# Nanobody design against a DOMON-like domain-containing protein

Target, a DOMON-like domain-containing protein from Pseudomonadota: MRRALTRHPTTPCPAVETIEVEAGRTSRGGLALRYRLRGVLADLIVPGPAVPARMDGLWEHTCFEAFVSFGGDGYLEFNVAPSGRWAAYRFEGYRKGMAPFETDPPRIEVEAGASQLDVRVDLALPEAGPVRLGLTAVIEAADGGLSYWALAHPPGPPDFHRAETRVLAL

Starting nanobody (VHH): QVQLQESGGGLVQPGGSLRLSCAASGFIYRNDWLSWVRQAPGEGREWVSSIQVRYGNTYYADSVKGRFTIARDNVKNTLYLLMDSLKSDDTAVYYCARISPNGSDESWGQGTQVTVSS

The two are predicted to dock like this:
């Protein structure tokens, strides 16, 4: 399945032409995600390679994200930076009960060029069955301004935690 | 940690005006959004207006465009909502909020009641 992310109209980012996403299942029932950004990477701040590790606060910089619901009020948030750093959190409901989510480290592959950033991620999920999936990106421009990209934006400022962003069924 | 306190609500006749204030204490990041959100009795929360801290861009729900104005005083760290041409449909508790787009952080005031009654 292939879709484009929509930039929140209040957060301009002329350096990015498109962000395309692909989502599917791994053979083990997890998620296989791909984020492809096309644009002028020299006008962006893209974290360079680092030792893979869990790290908080990745959303303050260029970061690709997945929000996963299994049908209740709770959801998971996965953050993946182009550096190979990642985080996972669980929530009991909209922005409630946040805690680190214990999970196997995702497999992350990153290719970057002058005009394309390609991030592939395999995520483990804690249970089988259908999910609602929201795919998002935070893109940091050279001036430090952030733009917010998602499959859908409810009315109002950018807010990736809203259930209305989780428009994909898998 | 940001704390938010609203004031300026009250009873007003249709066609009247009010100015809401939201005093903020604590740190607000340049990439944050400050918002007014309202909740009428028996309804969910409805976004009203937002201002982007970094660029000062303002945005309004269709139901309030042309009647409400959001503004921020950076020196006083205060957010305002100037409400003109008020209608009975504007009756609600109005909340000031700081919501991080993709972090878990959110800060909400306790709300101020606006009642528009003929």
């Amino acid at each position: 399945m292939r879709r484009a992310l929509t930039r929140h109209p209040t957060t301009p980012c002329p350096a990015v032409e498109t962000i395309e996403v692909e989502a599917g299942r791994t053979s083990r029932g997890g998620l296989a995600l791909r984020y492809r950004l096309r644009g002028v990477l020299a006008d962006l701040i893209v974290p360079g390679p680092a030792v893979p590790a869990r790290m908080d606060g990745l959303w303050e910089h260029t970061c690709f994200e997945a929000f996963v619901s299994f049908g209740g009020d709770g959801y998971l948030e996965f953050n993946v930076a182009p550096s190979g750093r990642w985080a996972a959190y669980r929530f009991e409901g909209y922005r409630k009960g946040m805690a680190p989510f214990e999970t196997d480290p995702p497999r992350i592959e990153v290719e970057a060029g002058a005009s394309q950033l390609d991030v592939r991620v395999d995520l483990a999920l804690p249970e089988a069955g259908p999910v609602r999936l929201g795919l998002t990106a935070v893109i940091e421009a050279a001036d430090g301004g952030l733009s917010y990209w998602a499959l859908a934006h409810p009315p109002g400022p950018p807010d990736f935690h809203r259930a209305e962003t989780r428009v994909l069924a898998l | 940690q940001v704390q938010l306190q609203e004031s300026g609500g009250g009873l007003v006749q249709p066609g009247g005006s009010l100015r809401l204030s939201c005093a903020a204490s604590g740190f607000i990041y340049r990439n944050d959004w400050l918002s007014w959100v309202r909740q009428a009795p028996g309804e969910g929360r409805e976004w009203v207006s937002s201002i982007q801290v970094r660029y000062g861009n303002t945005y309004y729900a269709d139901s309030v465009k042309g009647r409400f104005t959001i503004a921020r005083d950076n020196v006083k760290n205060t957010l305002y909502l100037l409400m003109d041409s008020l209608k009975s449909d504007d009756t609600a508790v109005y909340y000031c909020a700081r919501i991080s787009p993709n972090g878990s952080d959110e800060s909400w005031g306790q709300g101020t009641q606006v009642t528009v009654s003929s």

All structures and binding effects here are computed, not measured. Numbering is sequential along each chain, without an antibody scheme.

The site consists largely of loops. The binder's CDR3 reaches in among target Trp59, Glu65, Arg95, Phe160 and His161, while binder Trp33, Trp47 and Ser50 gather around target Pro157. CDR1 and CDR2 also meet target Thr10 and the stretch from Asp143 to Leu146. Each trial mutates the parent sequence, meaning the best binder so far, and is compared with it.

## Trial 1: W33R and P101V

One would expect the W33R/P101V variant to bind far more weakly than the parent sequence. Binder Trp33 lies against target Thr10, Thr11, Pro157 and Pro158, while binder Pro101 meets target Tyr148 and Pro158 and shares a backbone hydrogen bond with Phe160. The variant cannot be placed reliably, and either mutation could be responsible.

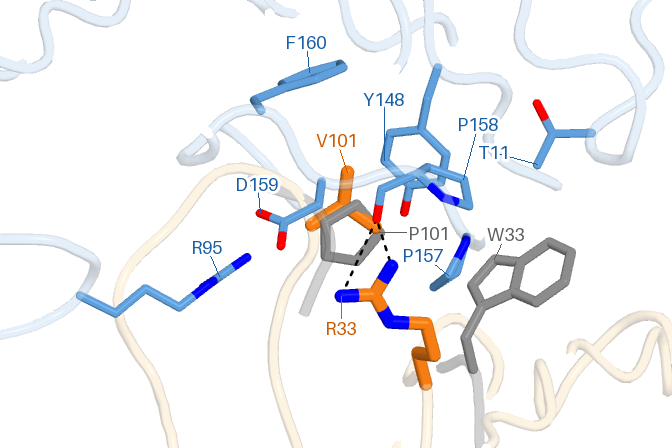
W33R and P101V near target Tyr148, Pro157 and Pro158, with old side chains gray, new ones orange and target residues blue. Here and below, any dashes link polar atoms that lie close in one sampled model; the discussion ignores those that don't recur across predictions.

## Trial 2: W33S and E106L

In a word, the prediction for W33S with E106L is worse. Serine offers the target prolines much less surface than tryptophan, and leucine removes a negative charge at the fringe of target Arg95. Without a dependable model of the complex, both explanations are tentative.

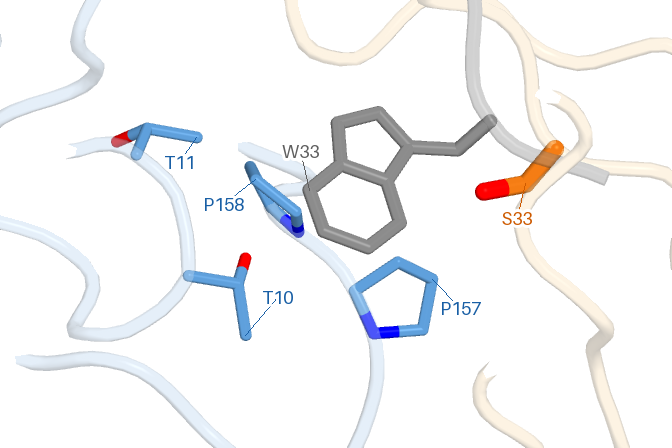
W33S beside target Thr10, Thr11, Pro157 and Pro158.

## Trial 3: P101Y and N102F

The binder with P101Y and N102F is predicted to fall far short of the parent sequence. Binder Asn102 nestles against target Trp59 and Phe160 and hydrogen-bonds to Glu65. Two aromatic rings may overfill this space, though no trustworthy structure emerges to confirm it.

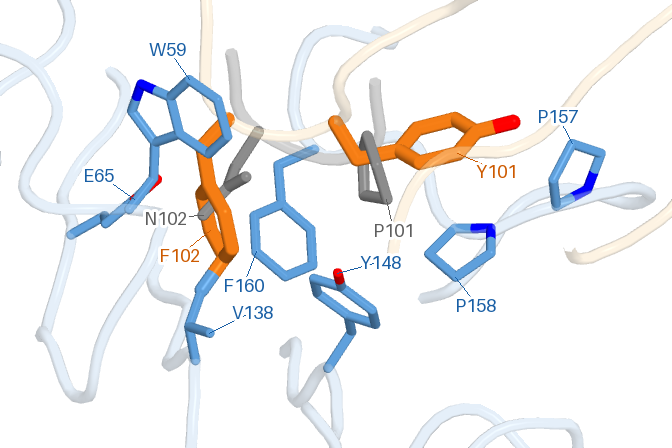
P101Y and N102F among target Trp59, Glu65, Tyr148 and Phe160.

## Trial 4: N102S

One would expect the N102S variant to bind more tightly. Serine keeps the hydrogen bonds to target Glu65 and His161 and adds contact with Tyr148, suggesting that a smaller polar residue fits more comfortably. Elsewhere, binder Arg54 gains a salt bridge to target Asp143, and binder Gln52 a hydrogen bond to target Thr10. N102S is carried forward.

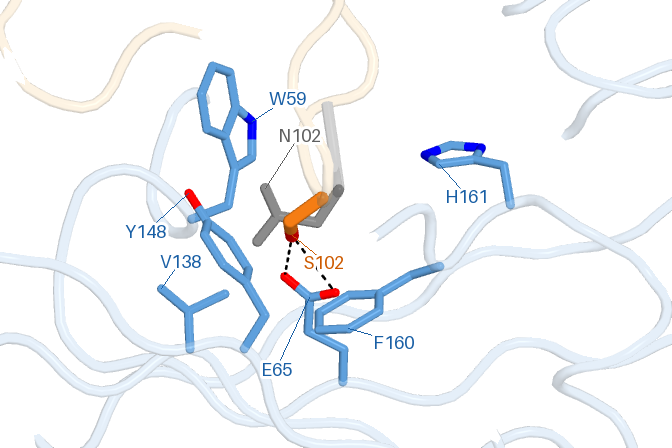
N102S with target Trp59, Glu65, Tyr148, Phe160 and His161.

## Trial 5: R54G and G103E

The computed verdict on R54G with G103E is much worse. Removing the arginine costs the salt bridge to target Asp143. Binder Gly103 hydrogen-bonds through its backbone to target Arg95 and His161, whereas glutamate touches target Trp59 and keeps only the Arg95 bond. This trial cannot separate the two effects.

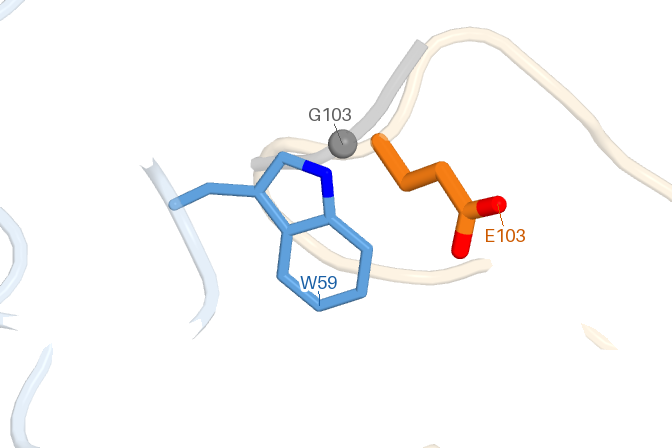
G103E next to target Trp59.

## Trial 6: G103L

The binder with G103L is predicted to underperform the parent sequence. Leucine reaches target Trp59 but gives up the backbone bonds to Arg95 and His161. Glycine probably allows a close backbone approach that a side chain disturbs.

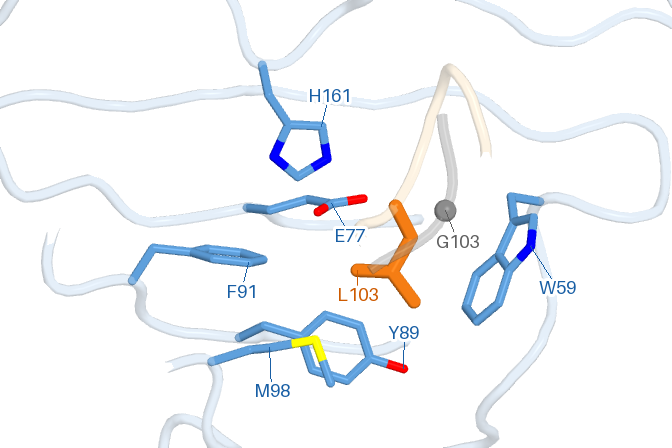
G103L among target Trp59, Phe91, Met98 and His161.

## Trial 7: Q52W

One would expect the Q52W variant to bind more weakly. Glutamine's hydrogen bond to the backbone of target Thr10 gives way to contact with Thr11, and binder Ser102 loses its bond to target Glu65. The bulky ring apparently does not repay those losses.

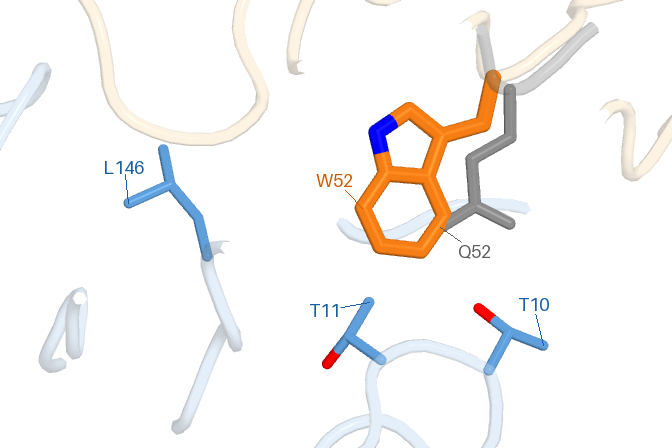
Q52W near target Thr10, Thr11 and Leu146.

## Trial 8: Y55S and S104G

Summed up in a word, Y55S with S104G is predicted to be better. Binder position 55 lets go of target Pro12, and position 104, previously resting on target Phe91 and Met98, now only grazes them. Binder Arg54 shifts toward target Gly144 and Leu146. Glycine may help CDR3 settle, but the contacts do not clearly explain the gain. Both mutations join the parent sequence.

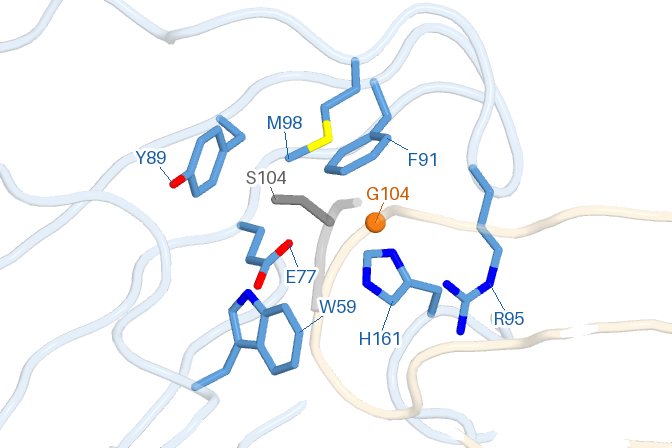
S104G with target Phe91, Arg95, Met98 and His161.

## Trial 9: D105L

The binder with D105L trails the parent sequence in predicted binding. Binder Asp105 makes a backbone hydrogen bond to target Arg95, which leucine exchanges for contact with target Met98. The nonpolar contact seems to be worth less than the bond it displaces.

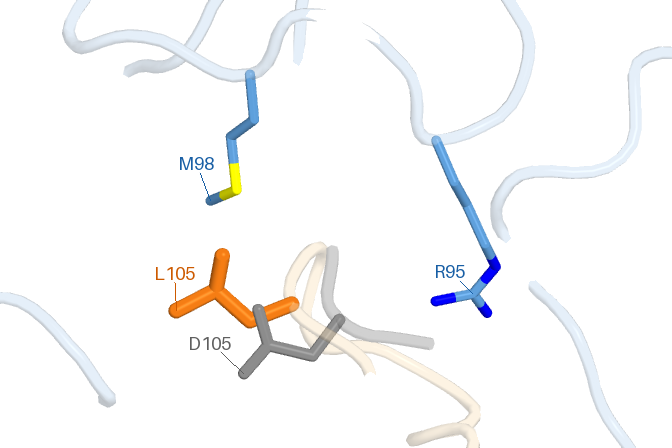
D105L beside target Arg95 and Met98.

## Trial 10: Y29W and P101L

One would expect far weaker binding from Y29W with P101L. Binder Tyr29 has no lasting target contact, whereas Pro101 sits against target Tyr148 and Pro158. Losing the ring that stiffens CDR3 is the likelier cause, but the mutations are paired and the variant's placement is uncertain.

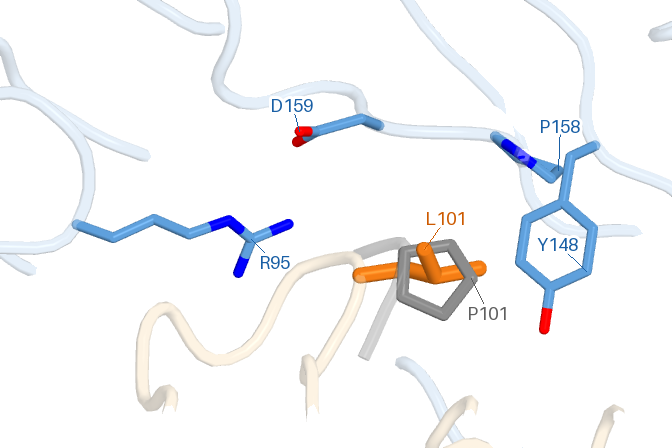
P101L near target Arg95, Tyr148 and Pro158.

## Trial 11: W33S and G103L

In short, W33S with G103L is computed to be much worse. Binder Ser33 retains target Pro157 but loses Thr11 and Pro158. Binder Leu103 lodges among target Trp59, Glu77, Tyr89, Phe91 and Met98, its backbone bonding to Trp59 instead of Arg95 and His161. The whole binder shifts, so these new contacts may come at the expense of the original fit.

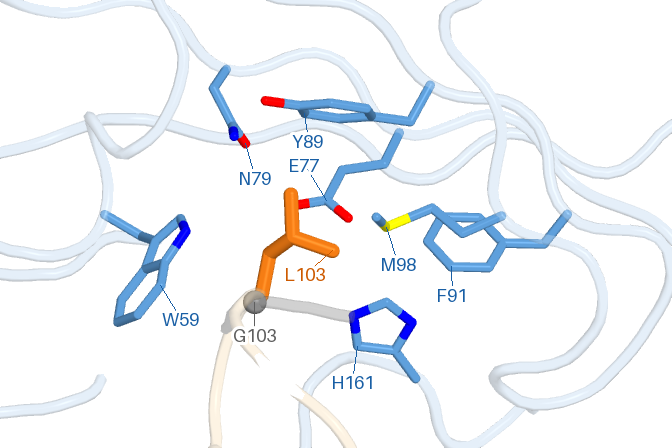
G103L among target Trp59, Glu77, Tyr89, Phe91 and Met98.

## Trial 12: G103L

The binder with G103L, now alongside the inherited Ser55 and Gly104, is predicted to underperform the parent sequence. Leucine contacts target Trp59 and Met98 and keeps the Arg95 bond, but the His161 bond disappears. A flexible neighbor does not appear to rescue it.

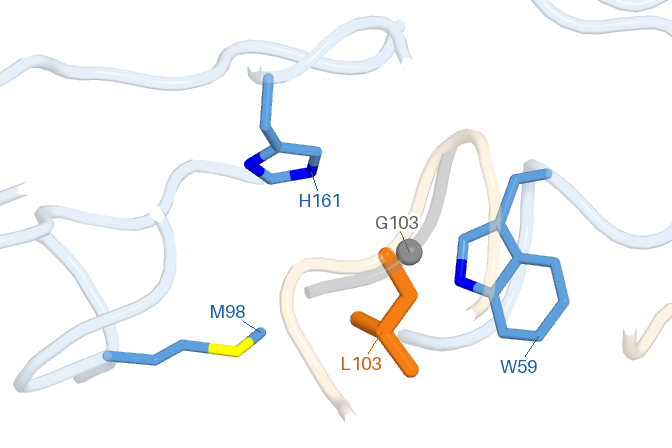
G103L with target Trp59, Met98 and His161.

## Trial 13: Q52L and R54G

One would expect the Q52L/R54G variant to bind more tightly. Binder position 52 only brushes the target before and after, while Gly54 abandons arginine's salt bridge to target Glu140 and its contacts from Gly144 to Leu146. Binder Arg30 and Asn31 gain hydrogen bonds to the target backbone at Asp143, Gly144 and Leu146, perhaps using the vacated space. Both mutations are kept, which hints that G103E was the main liability in trial 5.

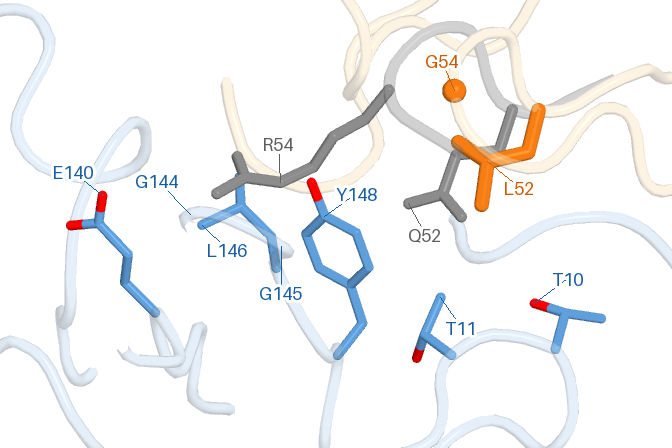
Q52L and R54G near target Thr10, Glu140, Gly144 and Leu146.

## Trial 14: G103L and D105L

The predicted verdict on G103L with D105L is far worse. Both leucines reach target Met98, and binder Leu103 also meets target Trp59 and Tyr89, but its bond to target His161 is missing again. Each mutation was unfavorable alone, and their costs plausibly add up.

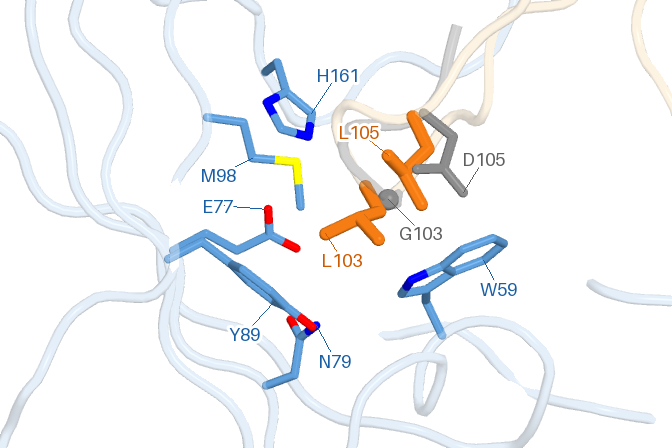
G103L and D105L among target Trp59, Tyr89, Met98 and His161.

## Trial 15: W33L and S35M

The binder with W33L and S35M is predicted to outbind the parent sequence. Binder Leu33 holds target Pro157 while releasing Thr10 and Pro158, and Met35 lacks even serine's faint contact with Pro157. Binder Arg30 moves to form a salt bridge with target Glu140, taking over hydrogen bonding to Gly144 from binder Asn31. The benefit may lie in this CDR1 rearrangement, and neither mutation can claim it alone. Both are carried forward.

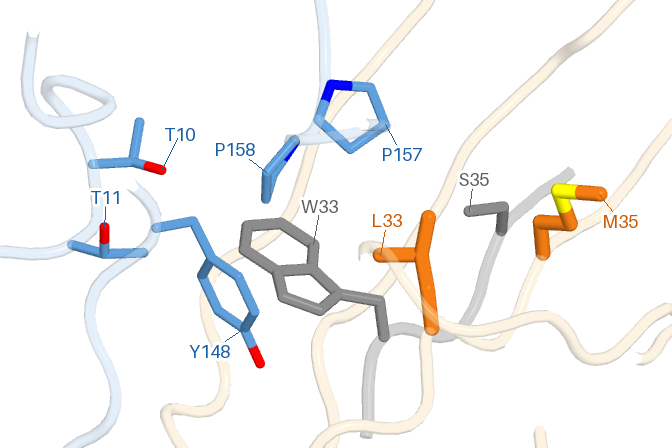
W33L and S35M near target Thr10, Pro157 and Pro158.

## Trial 16: Y29D and L52K

One would expect the Y29D/L52K variant to bind far more weakly. Binder position 29 stays off the target, while Lys52 merely skims target Tyr148, where leucine sat snugly. Binder Arg30 loses its salt bridge to target Glu140, although binder Glu106 gains one to target Arg95. Either new charge could be unsettling the CDR1 side.

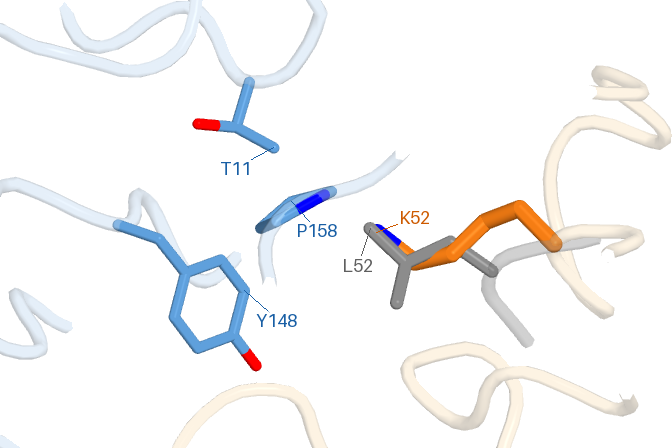
L52K beside target Thr11, Tyr148 and Pro158.

## Trial 17: Y29F and G103L

In a word, Y29F with G103L is modelled as worse. Neither ring at binder position 29 engages the target. Binder Leu103 again gains target Trp59 and Met98 while forfeiting the His161 bond, and its results alone make it the probable cause.

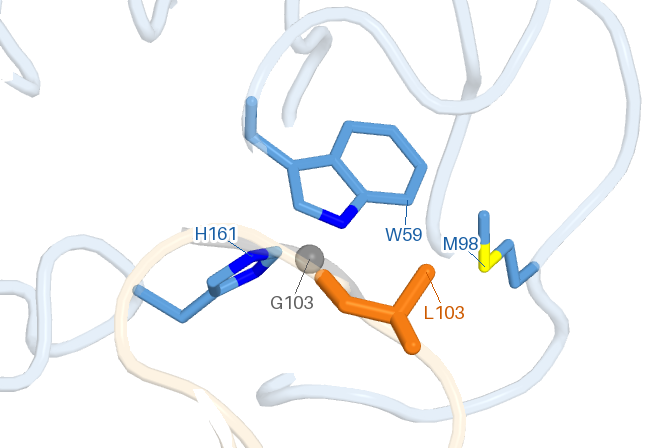
G103L near target Trp59, Met98 and His161.

## Trial 18: S100N and G104N

The binder with S100N and G104N is predicted to underperform the parent sequence. Binder Asn100 keeps the backbone bond to target Arg95 and adds Trp59, while binder Asn104 hydrogen-bonds to target Glu77 and presses against Phe91 and Met98. However, binder Arg30, Leu52 and Asn57 lose contact with target Leu146, Tyr148 and Thr10, respectively. A fuller CDR3 may ease the other loops away.

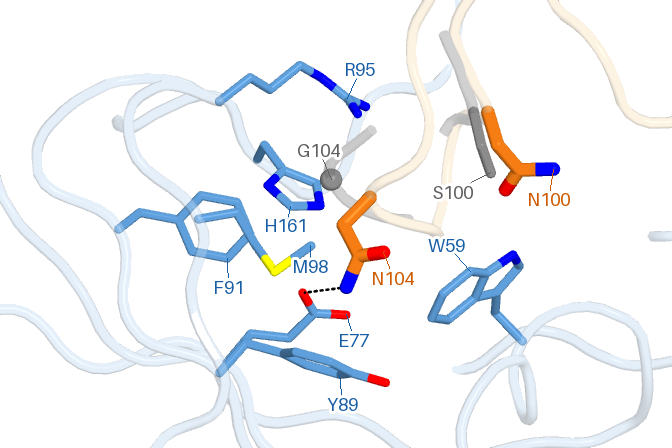
S100N and G104N among target Trp59, Glu77, Phe91, Arg95 and Met98.

## The final design and what the target wants

The best design comes from trial 15 and carries W33L, S35M, Q52L, R54G, Y55S, N102S and S104G. Its interface is modelled with confidence, and it is predicted to bind far better than the starting nanobody.

Final sequence: QVQLQESGGGLVQPGGSLRLSCAASGFIYRNDLLMWVRQAPGEGREWVSSILVGSGNTYYADSVKGRFTIARDNVKNTLYLLMDSLKSDDTAVYYCARISPSGGDESWGQGTQVTVSS

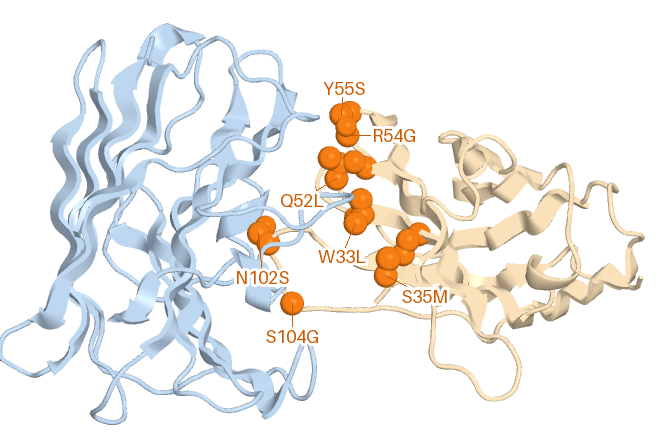
The final complex, with the target pale blue, the binder pale orange and side chains that differ from the start as orange spheres.

The predictions favor a compact CDR3 whose backbone, from binder positions 100 to 103, hydrogen-bonds to target Arg95, Phe160 and His161. They prefer serine at 100, proline at 101, a small polar residue at 102 and glycine at 103 and 104. The evidence is firmest at 102 and 103, which were each mutated alone.

Around that core, they favor binder Leu33, Trp47, Ser50 and Tyr59 enclosing target Pro157, and a medium-sized nonpolar residue at binder position 52 against target Tyr148. With small residues at binder positions 54 and 55, Arg30 supplies the positive charge for target Glu140.

The predictions argue against tryptophan at binder position 52 and leucine at 105. From paired mutations only, they also disfavor serine or arginine at 33, lysine at 52, replacing Pro101 and an aromatic ring at 102. Most consistently, they disfavor bulk at 103, where added hydrophobic contact repeatedly comes with loss of the backbone bond to target His161.